# Nanobody variants against a cyclophilin-like domain-containing protein

The target is a cyclophilin-like domain-containing protein.

Target sequence: MTINVYSNGNTIVFKLNESNASKELYAQLPLSIETENFGNNEKIFYPPIKLSIKNTPVANAKAGTLAYYAPWGDVVMFYKDFGSVRGLYELGSVVSGSENIKNIFGKIEIKKGKL

Starting nanobody, numbered sequentially rather than by an antibody scheme: EVQLVESGGGLVQPGGSLRLSCAASGFTFSEAFMSWVRQAPGKGLEWVATINSDSSYIDYVDSVQGRFTISRDNAKKSLYLQMNSLRAEDTAVYYCARTKSRDYDNPELIDKRGQGTLVTVSS

Here is the predicted structure of the unmutated complex.
């Protein structure tokens, strides 16, 4: 499974793992949704339906990691290395456009990827 | 202003149970992440448990998992900790805390905490 994130003329592609959380995110696409900055290393958005973390691996986040922070219910796109904290689960990683993650702002479009 | 008042501590034998309470005021309790942290004699603060604003996410330090239950009542602005199967190593002052949500298991990042309630587990 891949997802495409469209932001300000750029496309970022993430490959999702086989976790329950990733399947639940995929099932909610397409989304048109507002993003926020968090810290100096994250771009986040809140999917309309919180994800189940059942069978979802804890994250060891690096630049390009796609994660879910279950306490807030937000999906996190990392653009700098971070590591692990409680409540942070891995959804996947970037396969294309990693350099553009830090430039995400405002409303984005998220769609199911094609191959 | 912001106030957190813990109660329910006391002396209990190993294997016993206690229920801690925390009354909150001066902030929007229903929107806050709440935690219990504890400090054993001569030790630093240790994170014990966290509950998010709507109780949909709860986490515990490994040493209390399965023995302690955190809960909240947003209508009563109250936080609780049910402590079962208590052990001597659970002896500590327990603090109710409002915590930052990202690094909730780091007690150095506590936003606000109460004065604490003493739990002593001794035979």
């Amino acid at each position: 499974m891949t997802i495409n994130v469209y932001s300000n003329g750029n496309t970022i592609v993430f490959k999702l793992n086989e976790s329950n959380a990733s399947k639940e995110l995929y099932a909610q696409l397409p989304l048109s949704i507002e993003t926020e900055n968090f810290g100096n290393n994250e771009k986040i958005f809140y999917p309309p339906i919180k994800l189940s973390i059942k069978n979802t691996p804890v994250a060891n986040a690096k630049a390009g990691t796609l994660a879910y922070y279950a306490p807030w219910g937000d999906v996190v796109m990392f653009y700098k290395d971070f590591g692990s904290v409680r409540g942070l689960y891995e959804l996947g990683s970037v396969v294309s456009g990693s350099e553009n993650i830090k430039n995400i702002f405002g409303k984005i479009e998220i769609k199911k990827g094609k191959l | 202003e912001v106030q957190l008042v813990e109660s329910g501590g006391g002396l209990v034998q190993p294997g016993g149970s206690l229920r801690l309470s925390c009354a909150a005021s001066g902030f929007t309790f229903s929107e806050a992440f709440m935690s219990w942290v504890r400090q054993a004699p001569g030790k630093g603060l240790e994170w014990v448990a966290t509950i998010n604003s709507d109780s949909s996410y709860i986490d515990y330090v490994d040493s209390v998992q399965g023995r302690f239950t955190i809960s909240r009542d947003n209508a009563k602005k109250s936080l609780y900790l049910q402590m079962n199967s208590l052990r001597a190593e659970d002896t500590a002052v327990y603090y109710c805390a409002r915590t930052k949500s990202r690094d909730y298991d780091n007690p150095e990042l506590i936003d606000k905490r109460g004065q604490g309630t003493l739990v002593t587990v001794s035979s």

Every structure and binding outcome here is computed, and none is measured.

## Step 1: F33→L + R102→L + D105→S

In the starting binder, F33 in CDR1 rests against target P71 and W72. In CDR3, R102 lies against target F38 and Y69, makes a backbone hydrogen bond to Y69, and forms salt bridges with E42 and D74. Binder D105 pairs with target R86.

This variant's predicted binding outperforms the start, making it the running best. L102 gives up the salt bridges but keeps the backbone bond and adds target W72 and F82 to its aromatic neighbours. L33 touches only P71, and S105 still touches R86. Elsewhere, binder N52 settles against target P71 and binder D103 against target V85, while binder S56 loses its hydrogen bond to target K50. Improved packing may explain the gain, but no individual replacement can take the credit.

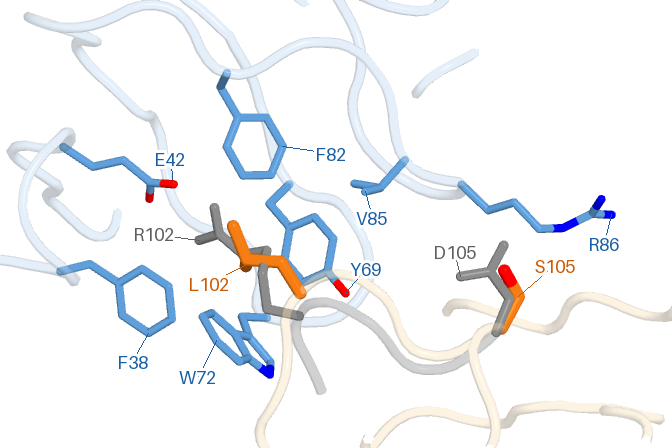
R102→L and D105→S near target F38, E42, Y69, W72, F82 and R86, with old side chains gray, new ones orange and target residues blue. In every panel, a dashed line is a polar contact in that particular model; the description keeps to bonds found in a majority of the models.

## Step 2: L102→P

Binder L102 sits among target F38, Y69, W72 and F82. The takeaway for L102→P is that predicted binding holds steady, so the running best keeps leucine.

Proline preserves the backbone bond to Y69 and most of the aromatic contacts, though it misses F82, and binder S105 slips away from target R86. A compact nonpolar ring seems an adequate substitute for leucine here.

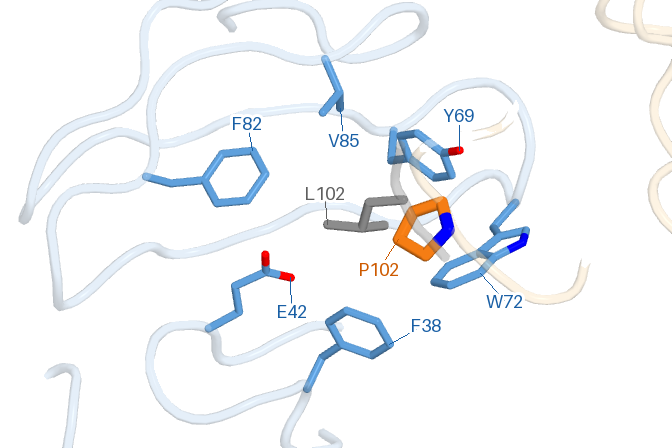
L102→P among target F38, Y69, W72 and F82.

## Step 3: D103→T

Binder D103, in CDR3, leans on target V85. The D103→T variant is predicted to bind far worse than the running best.

Threonine still touches V85, so the contacts do not explain the drop. Aspartate's charge may matter, or threonine's branching close to the backbone may disfavor the loop's bound shape.

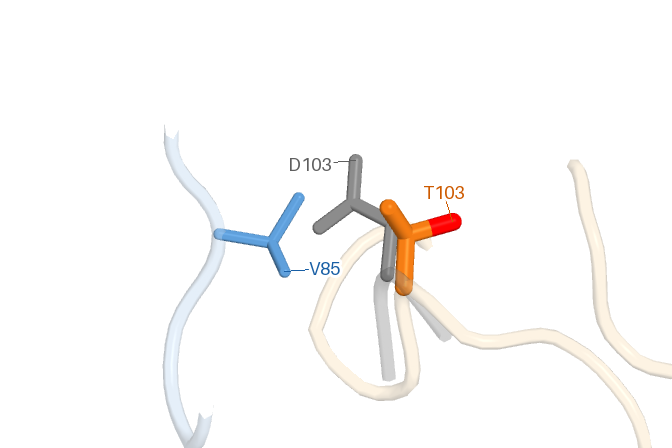
D103→T beside target V85.

## Step 4: D59→Q + D103→W + Y104→D

Binder D59, in CDR2, forms a salt bridge with target R86. In CDR3, D103 touches target V85, and Y104 lies against target P71 and R86. These replacements are expected to make a much looser binder than the running best.

The variant has no reliable placement on the target, so its contacts are unknown. Removing a charge partner, adding bulk and losing an aromatic ring could each contribute.

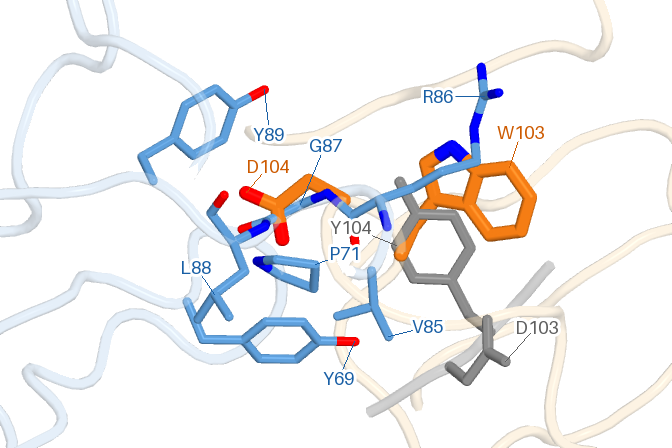
Y104→D and D103→W, with the variant laid onto the earlier design's pose, near target P71, V85 and R86.

## Step 5: D59→L

Here binder D59, the salt-bridge partner of target R86, changes alone. The variant's predicted binding underperforms the running best by a wide margin.

No trustworthy bound arrangement emerges. Leucine roughly matches aspartate in shape but can neither balance arginine's charge nor accept its hydrogen bonds, which suggests that the carboxylate is what matters.

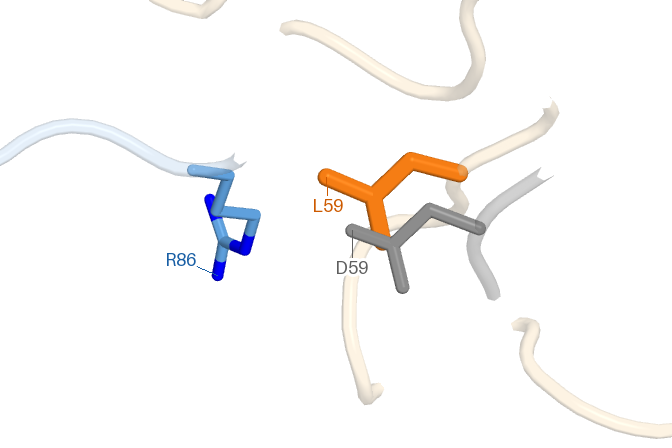
D59→L beside target R86.

## Step 6: S56→D

Binder S56, in CDR2, only grazes target K50. The takeaway for S56→D is that predicted binding improves, and this variant becomes the running best.

D56 forms a salt bridge with K50. Turning a marginal contact into a charge pair with the flexible lysine is the likely source of the gain.

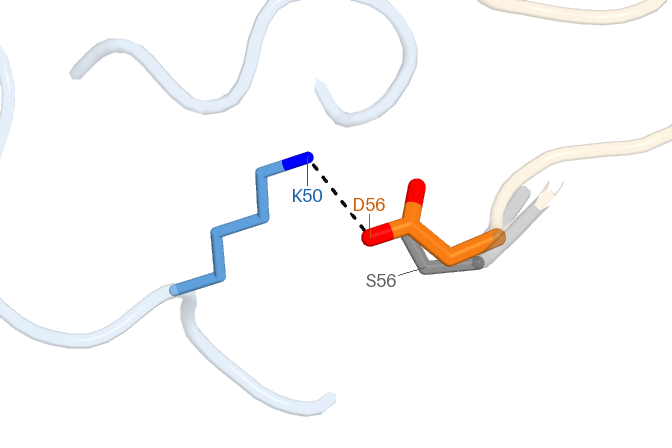
S56→D beside target K50.

## Step 7: N52→W + Y57→L + D103→I

In CDR2, binder N52 touches target P71 and hydrogen-bonds to its backbone. Binder Y57 covers target A70, P71 and G87, hydrogen-bonding to the G87 backbone, while binder D103 meets target V85. The variant is modelled to bind far worse than the running best.

Its position on the target is uncertain. Leucine cannot reproduce tyrosine's hydrogen bond, tryptophan may crowd P71, and position 103 has already proved sensitive, so several causes are plausible.

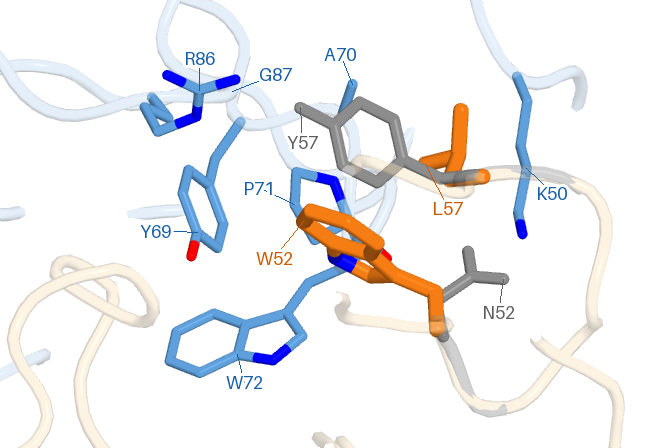
Y57→L and N52→W, with the variant overlaid on the earlier design's pose, near target A70, P71 and G87.

## Step 8: L33→F + L102→R + Y104→F

Binder L33 touches target P71, binder L102 occupies the target's aromatic cluster, and binder Y104 spans target P71 and R86. In the prediction, these replacements make a looser binder than the running best.

F33 reaches target W72, and R102 regains the salt bridges to target E42 and D74 but misses F82. F104 keeps tyrosine's partners. However, binder N52 and S105 lose their packing against P71 and R86, respectively. Those losses, or the missing tyrosine hydroxyl, may outweigh the added contacts.

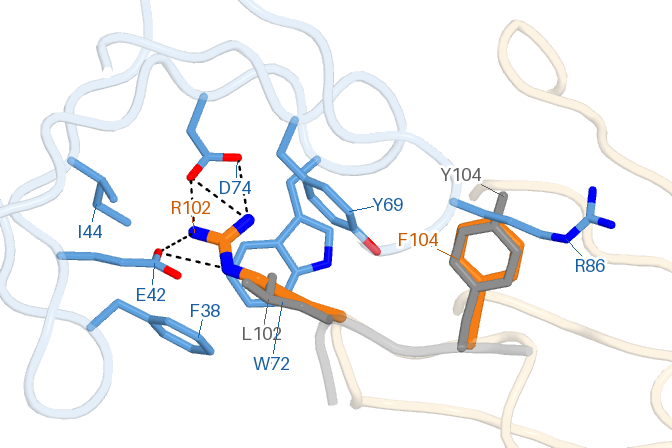
L102→R and Y104→F near target F38, E42, Y69, D74 and R86.

## Step 9: D56→W + Y57→L + D103→W

Binder D56 pairs with target K50, binder Y57 lies over target A70, P71 and G87, and binder D103 touches target V85. The variant's computed binding falls far short of the running best.

The prediction settles on no dependable complex. The new side chains can supply neither the K50 salt bridge nor tyrosine's bond to G87, and their bulk may fit poorly, but these effects cannot be separated.

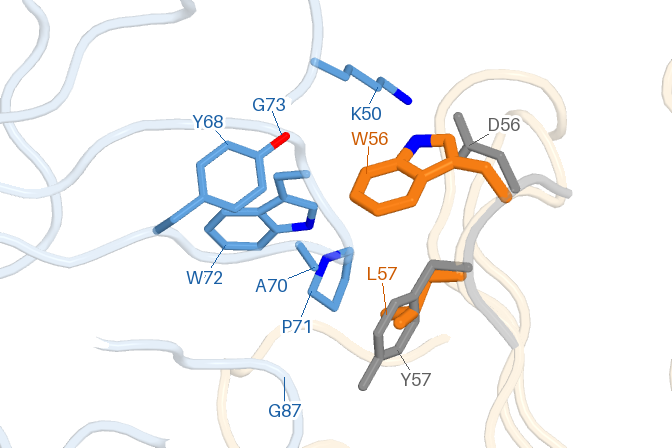
Y57→L and D56→W, with the variant placed in the earlier design's pose, near target K50, A70, P71 and G87.

## Step 10: S30→F + L102→P + Y104→G

Binder S30, in CDR1, has no lasting contact with the target. Binder L102 sits in the aromatic cluster, and Y104 rests on target P71 and R86. The takeaway is that predicted binding deteriorates sharply.

The binding geometry is unresolved. Proline alone is tolerated in step 2, so suspicion falls on the other replacements or the combination. Glycine, for instance, removes the ring at 104 and may make CDR3 too flexible.

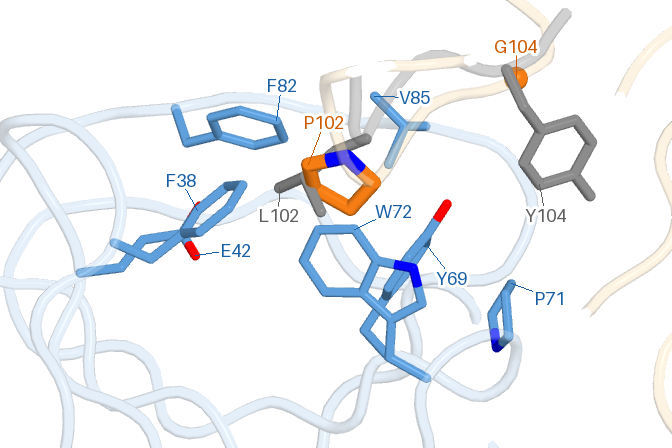
L102→P and Y104→G near target F38, Y69, P71, W72 and F82.

## Step 11: N52→S + L102→R + Y104→P

Binder N52 hydrogen-bonds to the backbone of target P71. In CDR3, L102 contacts the aromatic cluster and Y104 contacts target P71 and R86. This variant binds worse than the running best, according to the prediction.

R102 keeps the aromatic contacts and pairs with target E42 and D74, while binder L33 reaches target W72. Against that, S52 touches P71 without the hydrogen bond, P104 merely brushes target Y69, and binder S105 leaves R86. Weaker coverage of P71 and R86 probably costs more than the new contacts return.

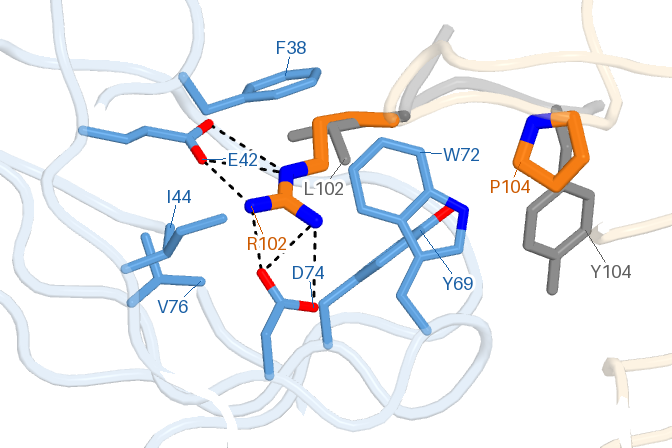
L102→R and Y104→P near target F38, E42, Y69, W72 and D74.

## Step 12: M34→L + L102→R + Y104→P

Binder M34, in CDR1, makes no consistent target contact. Binder L102 again starts in the aromatic cluster, and Y104 against target P71 and R86. The replacements are expected to leave the binder looser than the running best.

L34 stays off the target, R102 forms its salt bridges, P104 only skims target Y69, and binder S105 loses R86. Binder N52 is intact this time, so the missing tyrosine ring is a plausible cause shared with step 11, though neither step isolates it.

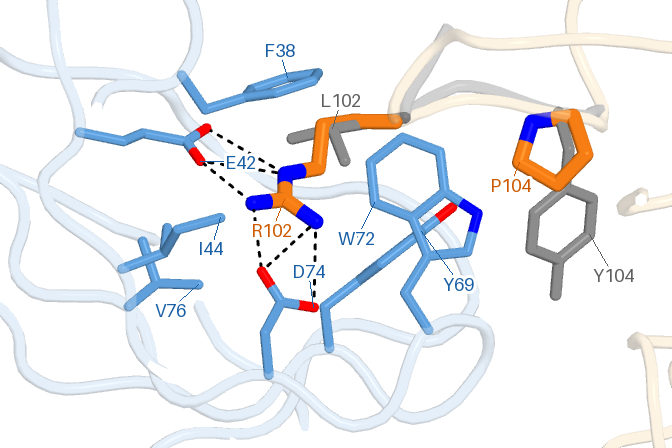
L102→R and Y104→P with target F38, E42, Y69, W72 and D74.

## Step 13: D59→I

Binder D59, which pairs with target R86, becomes a branched hydrophobic residue. The variant's modelled binding greatly underperforms the running best.

As with leucine, no convincing bound structure results. The agreement between these single replacements strengthens the inference that R86 needs a charge partner here.

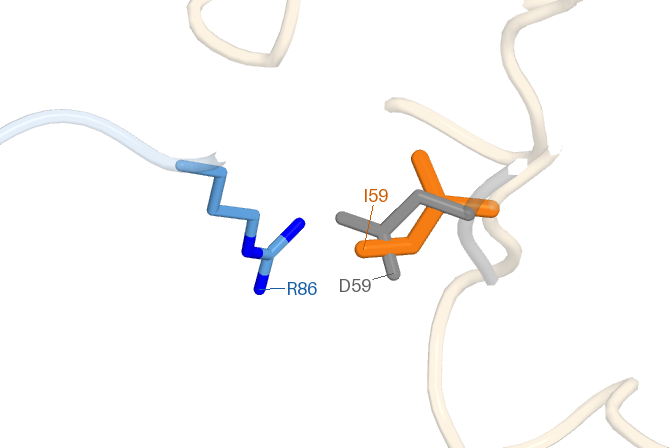
D59→I beside target R86.

## Step 14: S105→Q

Binder S105, in CDR3, sits against target R86. The takeaway for S105→Q is that computed binding deteriorates, so serine stays.

Glutamine also touches R86, leaving no explanation in the contacts. Its longer side chain may be harder to accommodate or lose more freedom on binding.

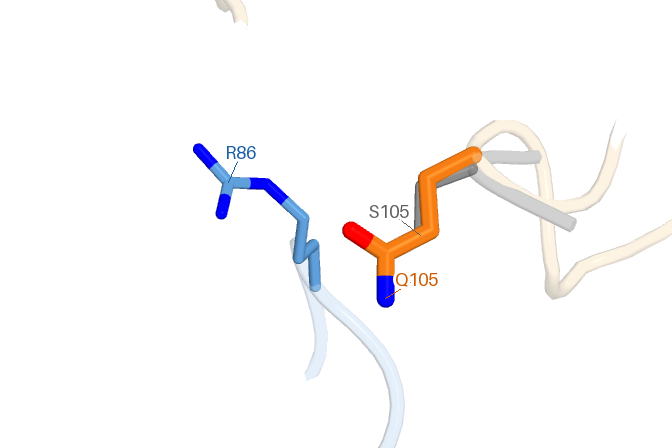
S105→Q beside target R86.

## Step 15: E31→R + D56→S + L102→R

Binder E31, in CDR1, has no persistent target contact, binder D56 pairs with target K50, and binder L102 lies in the aromatic cluster. The variant is predicted to bind better and becomes the running best.

R102 lies against target F38, E42, Y69, W72 and F82, keeps the backbone bond to Y69, and forms salt bridges with E42 and D74. S56 hydrogen-bonds to K50, R31 makes no stable contact, and binder S105 drifts from target R86. Arginine plausibly suits this pocket by serving both its rings and its acids, although the charge changes at 31 and 56 may also contribute.

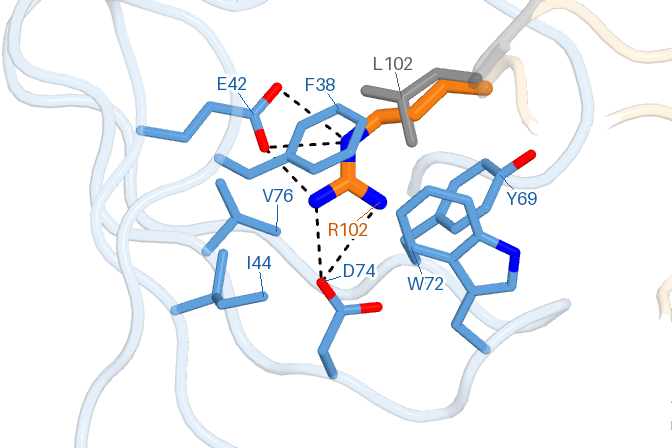
L102→R among target F38, E42, Y69, W72 and D74.

## Step 16: R102→L

Binder R102, which engages the aromatic cluster and target E42 and D74, now changes alone. R102→L is predicted to make a looser binder than the running best, so arginine stays.

Leucine retains the aromatic contacts and backbone bond but loses the acids, which likely explains the decline. This suggests that step 1 improves despite R102→L, and that steps 8, 11 and 12 decline despite its reverse: a group's outcome can hide the effect of one member.

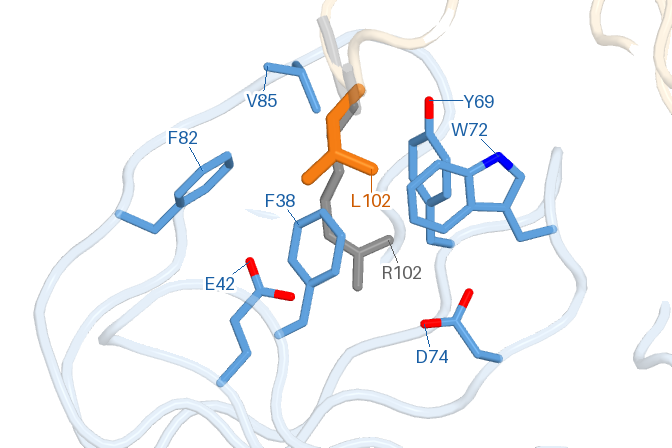
R102→L among target F38, E42, Y69, W72, D74 and F82.

## Step 17: A32→S + I58→T + S105→D

Binder A32 in CDR1 and I58 in CDR2 have no regular target contacts, and binder S105 hardly reaches target R86. The variant's predicted binding underperforms the running best.

S32 and T58 remain off the interface. D105 touches R86 without forming a salt bridge, and binder R102 loses its packing against target E42. Subtle changes in loop support could be responsible, but the cause is not isolated.

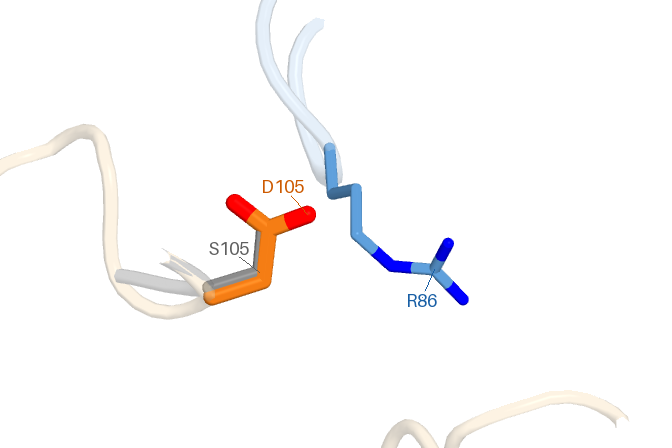
S105→D beside target R86.

## The overall best design

The best design comes from step 15 and carries E31→R + F33→L + D105→S relative to the start. It is predicted to bind far better than the start, with a confidently modelled interface, although none of these replacements is tested alone.

Final sequence: EVQLVESGGGLVQPGGSLRLSCAASGFTFSRALMSWVRQAPGKGLEWVATINSDSSYIDYVDSVQGRFTISRDNAKKSLYLQMNSLRAEDTAVYYCARTKSRDYSNPELIDKRGQGTLVTVSS

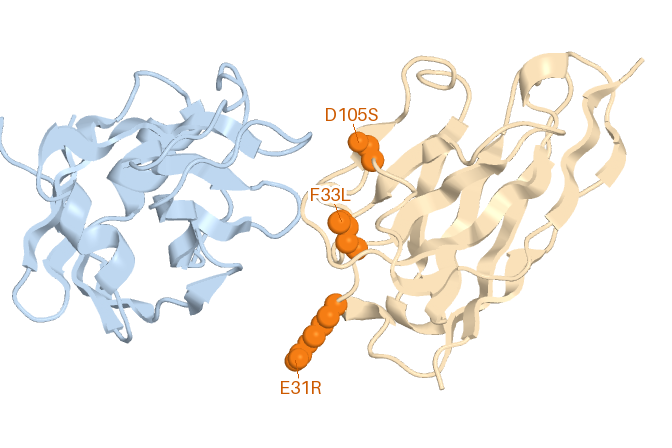
The whole final complex, with the target pale blue, the binder pale orange and side chains that differ from the start as orange spheres.

## What this target wants from a binder

In CDR3, the predictions favor arginine at 102, where it meets target F38, Y69, W72 and F82 while pairing with E42 and D74. Leucine and proline satisfy only the nonpolar part of that pocket. Aspartate is favored at 103, for reasons the contacts leave open, and a small serine at 105. Tyrosine at 104 covers target P71 and R86, though the evidence for it comes from combined replacements.

In CDR2, the predictions strongly favor aspartate at 59 opposite target R86, which binder framework residues W47 and Y60 also contact. Binder N52 and Y57 supply hydrogen bonds to the target backbone and appear worth keeping. Target K50 takes a salt bridge from binder D54 and a polar partner at 56. The final design has serine there; aspartate is favored in step 6 but is untested in the final background. In CDR1, the best design has leucine at 33 against target P71, and arginine at 31 without a direct partner.

The predictions argue against hydrophobic residues at binder position 59, threonine at 103 and glutamine at 105. They also disfavor combinations that put bulky residues at 52, 56 or 103, or that remove the tyrosines at 57 and 104.